Nanobody mutations at the VPS9 domain of Ras and Rab interactor 2

A binder at this site has to cover exposed leucine, methionine and tyrosine side chains while accommodating the acidic groups and backbone polar atoms among them. Burying nonpolar surface is generally favorable, but a polar group taken out of water needs a new partner. The site is a mostly helical face of the VPS9 domain of human Ras and Rab interactor 2, and the binder is a nanobody (VHH).

Target sequence: DGSWKQLKENLQLVRQRNPQELGVFAPTPDFVDVEKIKVKFMTMQKMYSPEKKVMLLLRVCKLIYTVMENNSGRMYGADDFLPVLTYVIAQCDMLELDTEIEYMMELLDPSLLHGEGGYYLTSAYGALSLIKNFQEEQAA

Starting nanobody sequence: EVQLVESGGGLVQPGRSLTLSCAASGFTVSDFLVGWYRQAPGKQRELVAAIVARLPVYADSVKGRFTISRDNAKNSIYLQMNSLRPEDTALYYCAALSPRLEDGYWGQGTQVTVSS

Structure prediction before any mutation:
């Protein structure tokens, strides 16, 4: 309960930053794409299977990468992806996503983490960690 | 030819420290999500620590005890493990992940055993 209050406050703080303050230097999904992404995360909440949840996460992450790369002609790695993902998660403003990511981290068959699933799920976990600890960045 | 070679595992007493090393060749570690996973007998593989972009990320069970680092000049990643506990006993894998790889790159693992 108290941790959800702190996460909500941190989400608002992150949403107030311009993208460059979060390290975003790649194109980001627009409002329409963010709304589509939010719907996918809401659908994820209704699923029981961690494997199905991860498949939706991968679809979201691949949509984000498509936006980043199709508009620039440049290849992007984790240095560029994590800030964009953090920005998108903050714009979706969903407390429940933290629970979903932790659920997947706890219960997913490790064999599904050998490649892109591991990349995207670990990146989502990192993005939530950045949001949860946002006040630490301000102090530093 | 891509390789990840772990070293530094061994048998240690509880409360002691170990440093794991992972030397990478055939790719540049700074281009990837790099990190450490572990798997104890009879348990599921779990993330221990990763560097996501420049952000270190830790499993809750190791926060405050383990520190991940990356040395780009040596193309290597490290895991400093302090205050080791018996539940840290596992095979520790070095990994490098990318959205352009269907499967990531994985080492063969190094065994860490924490026992009195």

All structures and binding outcomes here are computational estimates, and none has been measured. Numbering runs sequentially along each chain and follows no antibody scheme. Each design adds mutations to the template, meaning the best nanobody so far.

In the starting model, the binder's CDR2 lies against target L82 and its neighbors, CDR1 meets target Y119 and T122, and CDR3 reaches from target H114 to Y65 and E69. Framework residues add contacts around target P110 and H114.

Design 1. G104L replaces a CDR3 glycine whose backbone hydrogen-bonds to the backbone of target H114. Given this mutation, the design is expected to fall far short of the template in binding. No reliable bound structure emerges, so the new contacts are unknown. Leucine may crowd the target or resist a backbone shape that glycine allows. G104 stays.

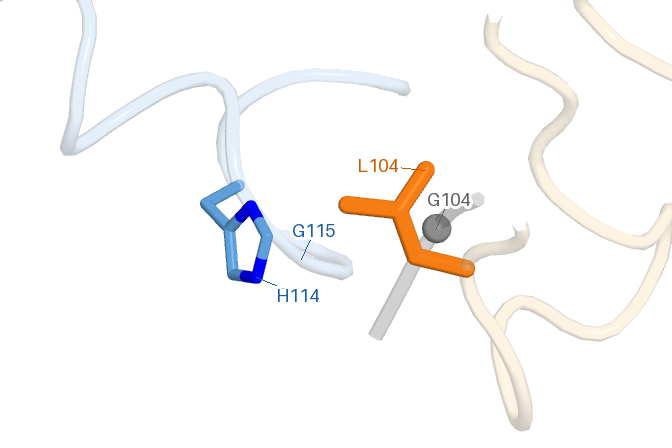
G104L beside target H114 and G115, with the old side chain in gray, the new one in orange and target residues in blue. The close-ups each come from a single predicted structure, whose polar contacts are dashed; some don't hold up in repeat predictions, and the text doesn't count them.

Design 2. V57N puts an amide in place of a CDR2 valine that rests on target Y125. The mutation is predicted to have little influence on binding. N57 lies against target T122, binder S30 and Q44 gain hydrogen bonds to the target backbone, and binder G104 loses its own. These changes may offset one another, and the template is unchanged.

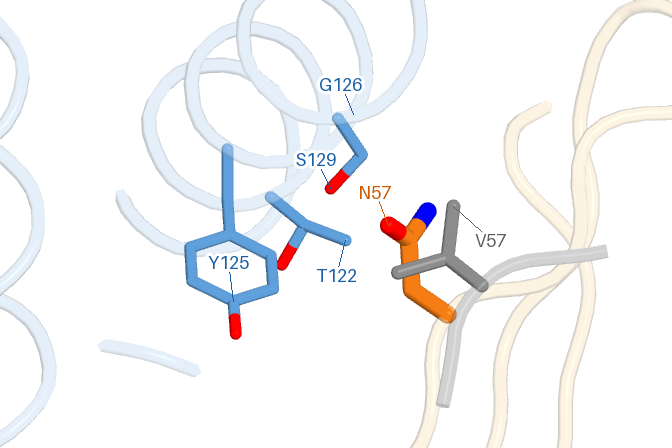
V57N with target T122, Y125, G126 and S129.

Design 3. A53F+P99D alters a CDR2 alanine touching target D79 and L82, and a CDR3 proline touching target Y65 and Y119. With both mutations, predicted affinity drops sharply. The nanobody cannot be placed with confidence. A carboxylate among aromatic rings could be costly, as could the bulk of phenylalanine, but the two effects cannot be separated. Neither mutation is kept.

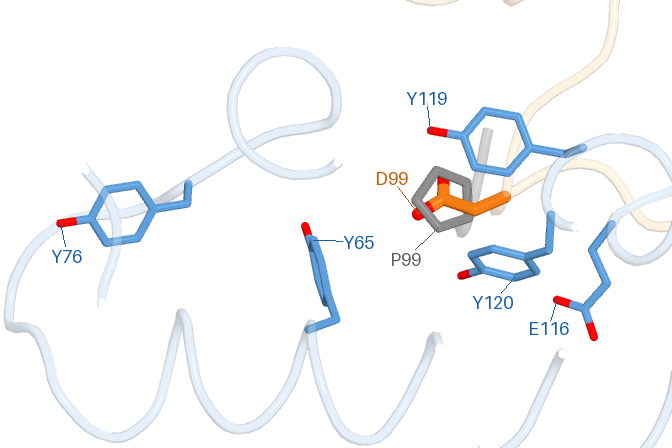
P99D among target Y65, Y76, E116, Y119 and Y120.

Design 4. A53I+L97T changes the same alanine beside target D79 and L82, along with a CDR3 leucine that covers target G118 and Y119. This design is expected to bind much more weakly than the template. It yields no trustworthy model of the complex. Threonine may cover the tyrosine poorly, or branched isoleucine may fit badly, and either could account for the loss. Both are dropped.

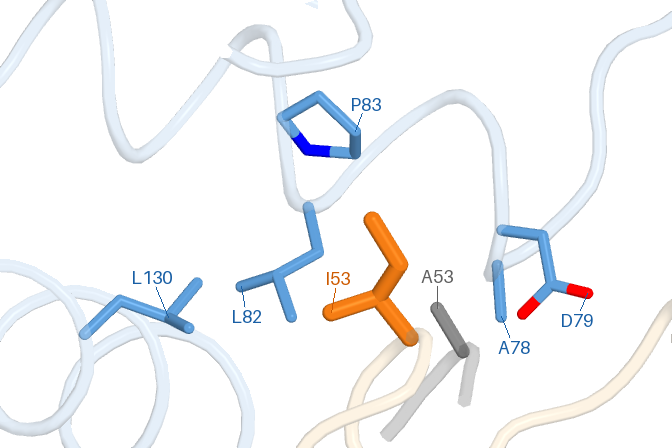
A53I with target A78, D79, L82, P83 and L130.

Design 5. P99W exchanges the CDR3 proline on target Y65 and Y119 for a large aromatic residue. Its computed effect on binding is about neutral. W99 keeps both tyrosines and reaches target Y120, but the salt bridge from binder R100 to target E69 disappears, as does the backbone bond from binder G104. The extra packing perhaps only compensates for those losses. P99 stays.

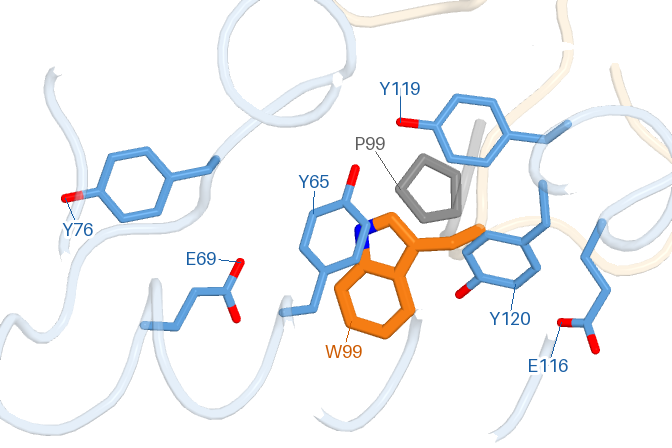
P99W near target Y65, E69, Y119 and Y120.

Design 6. V52H replaces a CDR2 valine in contact with target L82 and S123. With histidine here, affinity is predicted to decrease. H52 retains both contacts and adds target A78, but the nanobody shifts: its A53 leaves target D79 and L82, and its L97 leaves target Y119. The rigid, polar ring probably fits only at the expense of other packing, and it is not adopted.

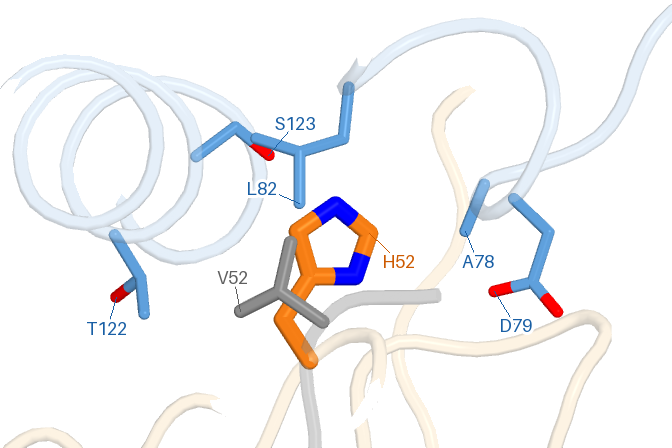
V52H with target A78, L82 and S123.

Design 7. V52T gives that valine on target L82 and S123 a hydroxyl in place of a methyl group. The design is expected to roughly equal the template in binding. T52 touches target A78 and L82 and hydrogen-bonds to the A78 backbone. The new bond may just repay the cost of removing the hydroxyl from water. The template keeps valine.

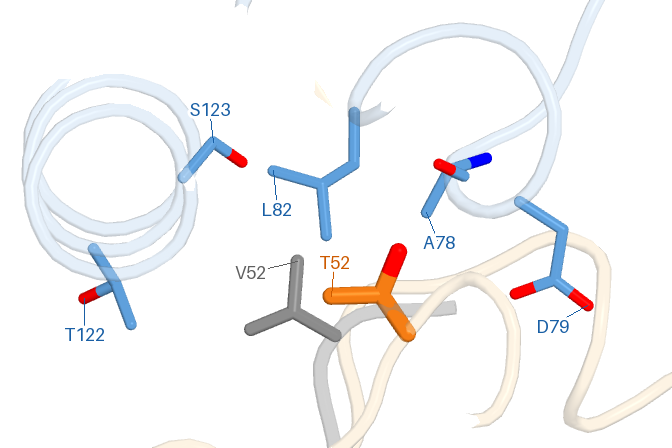
V52T with target A78, L82 and S123.

Design 8. R100Y replaces a CDR3 arginine that forms a salt bridge with target E69, leans on M75 and hydrogen-bonds to the Y76 backbone. In the model, this mutation favors binding. Y100 preserves the M75 and Y76 interactions, hydrogen-bonds to E69 and also lies against target Y65. The ring plausibly adds packing while the polar partners remain satisfied. This design becomes the template.

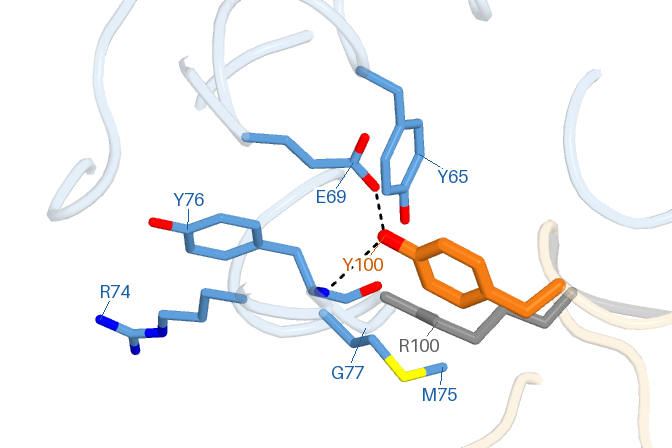
R100Y among target Y65, E69, M75 and Y76.

Design 9. E102P changes a CDR3 glutamate that only grazes target G115 and E116 in the current template. With proline here, predicted affinity stays about where it was. P102 makes a backbone hydrogen bond with the backbone of target E116, while contacts elsewhere are both gained and lost. The glutamate side chain seems to contribute little. The template is unchanged.

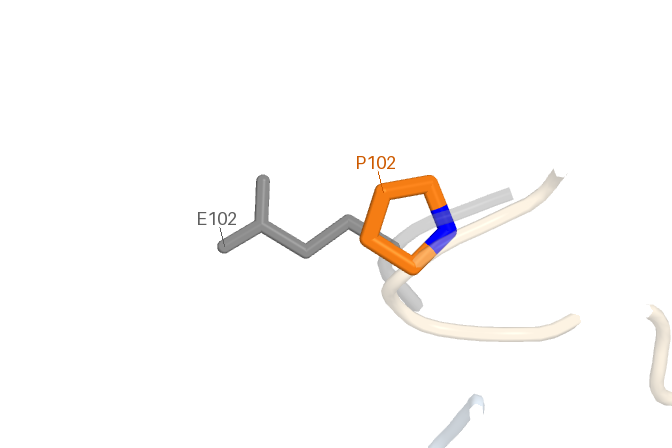
E102P, with no target residue near enough to be drawn.

Design 10. L33A shortens a CDR1 leucine that sits on target Y119 and T122. Given this mutation, binding is expected to fall far below that of the template. A33 still touches Y119 but no longer reaches T122, and binder R45 and W106 each lose an interaction with target H114. Leucine probably fills a central space that alanine leaves open, a loss that a new salt bridge from binder R54 to target D79 does not repair. L33 stays.

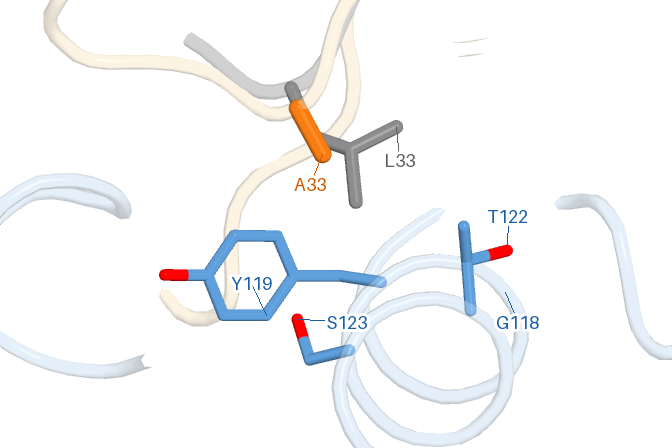
L33A with target G118, Y119, T122 and S123.

Design 11. L55V+E102P trims a CDR2 leucine lying on target L82, G126 and L130, and again replaces the glutamate that skims target G115 and E116. Together the mutations are predicted to favor binding. Both new residues keep the same partners, so their own contacts do not explain the gain. Elsewhere, binder D31 gains a backbone bond to target A78 and binder Y37 settles against target L113 and H114, suggesting a subtle reseating. E102P alone is neutral, which points to L55V or to the combination. Both enter the template.

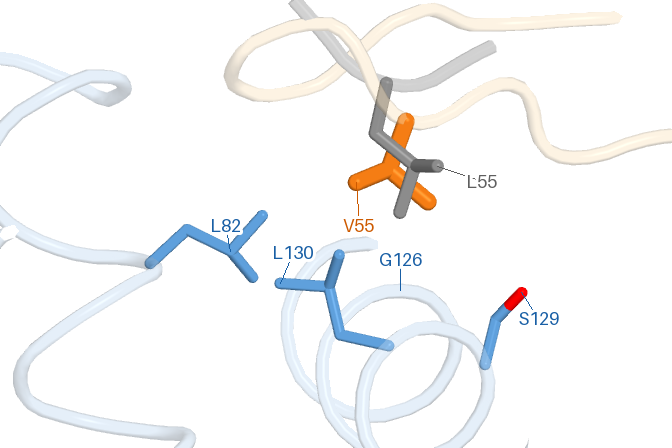
L55V with target L82, G126, S129 and L130.

Design 12. V52M+A53Y enlarges two CDR2 residues: V52 now touches target A78 and L82, while A53 touches target D79 and L82 and bonds to D79 through its backbone. With this pair, affinity is expected to hold steady. Those contacts persist, M52 adds target Y119 and S123, and Y53 adds target P83 and a hydrogen bond to the target L22 backbone. Binder Y100, however, loses target Y65, M75 and Y76, so gains in one loop may be cancelled in another. Neither mutation is retained.

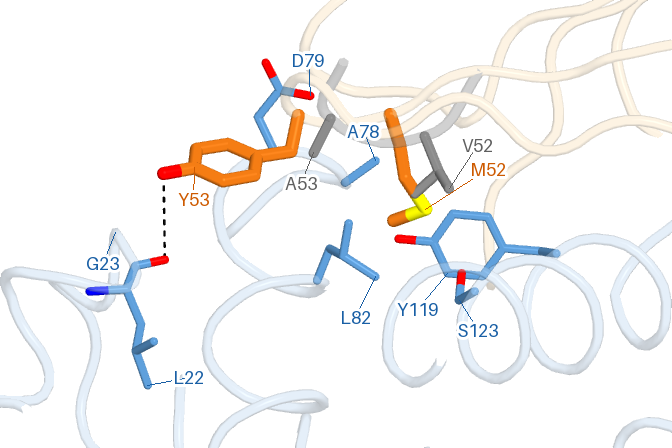
V52M+A53Y with target L22, A78, D79, L82, Y119 and S123.

Design 13. D31Y+V52I changes a CDR1 aspartate bonded backbone to backbone with target A78, and the CDR2 valine on target A78 and L82. The design is expected to match the template in binding. Y31 keeps the backbone bond, which probably depends little on the side chain. I52 touches target A78 and S123, and binder A53 and R70 lose polar links to target D79 at no evident net cost. The template stands.

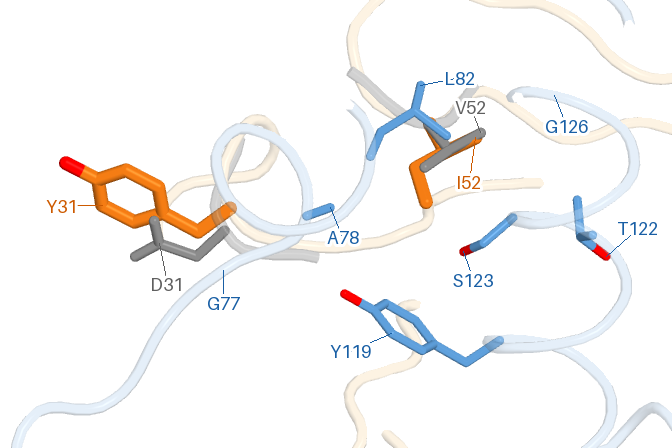
D31Y+V52I with target G77, A78, L82 and S123.

Design 14. S30Y+Y100K replaces a CDR1 serine that brushes target A78 and D79, and the CDR3 tyrosine that engages target Y65, E69, M75 and Y76. The modelled influence on binding is neutral. Y30 forms a backbone bond with target D79. K100 makes a salt bridge with E69 and touches M75, but lacks the Y65 and Y76 interactions. The gains and losses may balance, and neither mutation is carried forward.

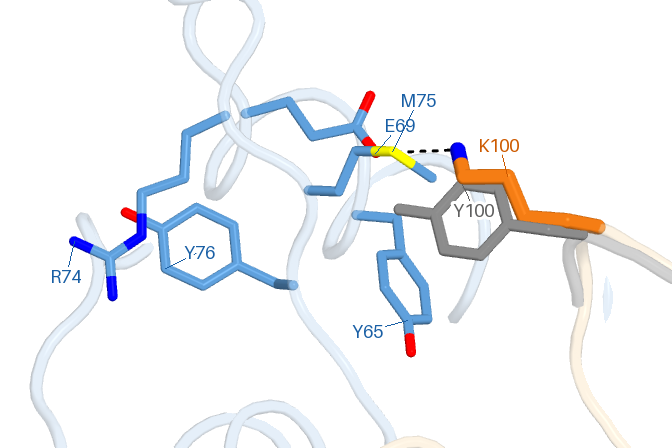
Y100K among target Y65, E69, M75 and Y76.

Design 15. Y100R restores arginine where tyrosine lies against target Y65, E69 and M75 and hydrogen-bonds to E69 and the Y76 backbone. With this reversal, affinity is predicted to increase slightly. R100 recovers the E69 salt bridge and keeps M75 and Y76, while binder S30 gains a backbone bond to target D79. Since tyrosine is preferred in design 8, the choice apparently depends on the background, which now includes L55V+E102P. This design becomes the template.

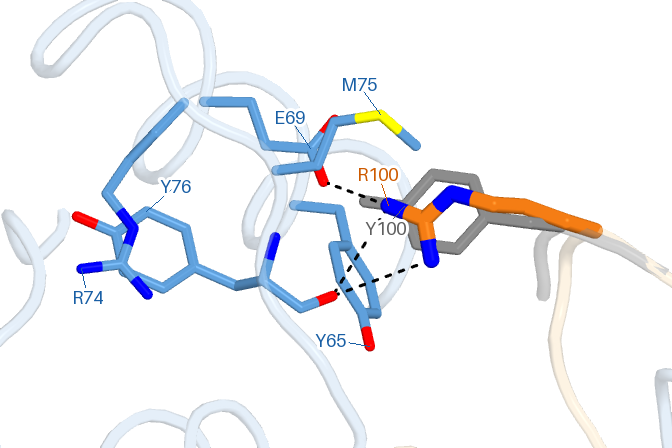
Y100R among target Y65, E69, M75 and Y76.

Design 15 is the best overall and differs from the start only by L55V+E102P. It is predicted to bind far better than the starting nanobody, and its interface is modelled with confidence.

Final nanobody sequence: EVQLVESGGGLVQPGRSLTLSCAASGFTVSDFLVGWYRQAPGKQRELVAAIVARVPVYADSVKGRFTISRDNAKNSIYLQMNSLRPEDTALYYCAALSPRLPDGYWGQGTQVTVSS

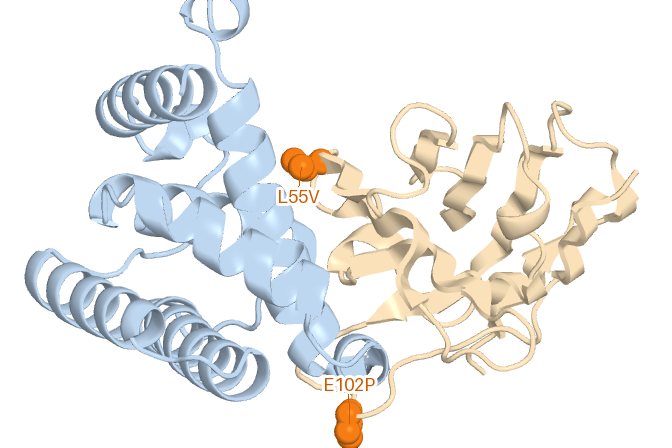
The whole final complex, with the target in pale blue, the binder in pale orange and the side chains changed by L55V+E102P as orange spheres.

The predictions favor a binder that covers target Y119 and its surroundings with nonpolar side chains, here L33, L97 and P99, with the clearest evidence for leucine at 33. Around target L82, they favor compact residues at binder positions 52, 53 and 55, with V55 accompanied by P102 in CDR3. Threonine at 52 and the larger M52 and Y53 pair are tolerated without benefit. Binder position 100 does best with a long side chain, arginine or tyrosine, that can lie on target M75 and bond to both E69 and the Y76 backbone. Binder positions 30 and 31 bond through their backbones and seem permissive. Framework Y37, R45 and W106 surround target H114, although no mutation tests them.

The predictions argue against alanine at binder position 33, histidine at 52 and leucine in place of G104, as well as the pairs A53F+P99D and A53I+L97T. They also give little reward for bulk that adds contacts in one place while binder residue 100 loses its own.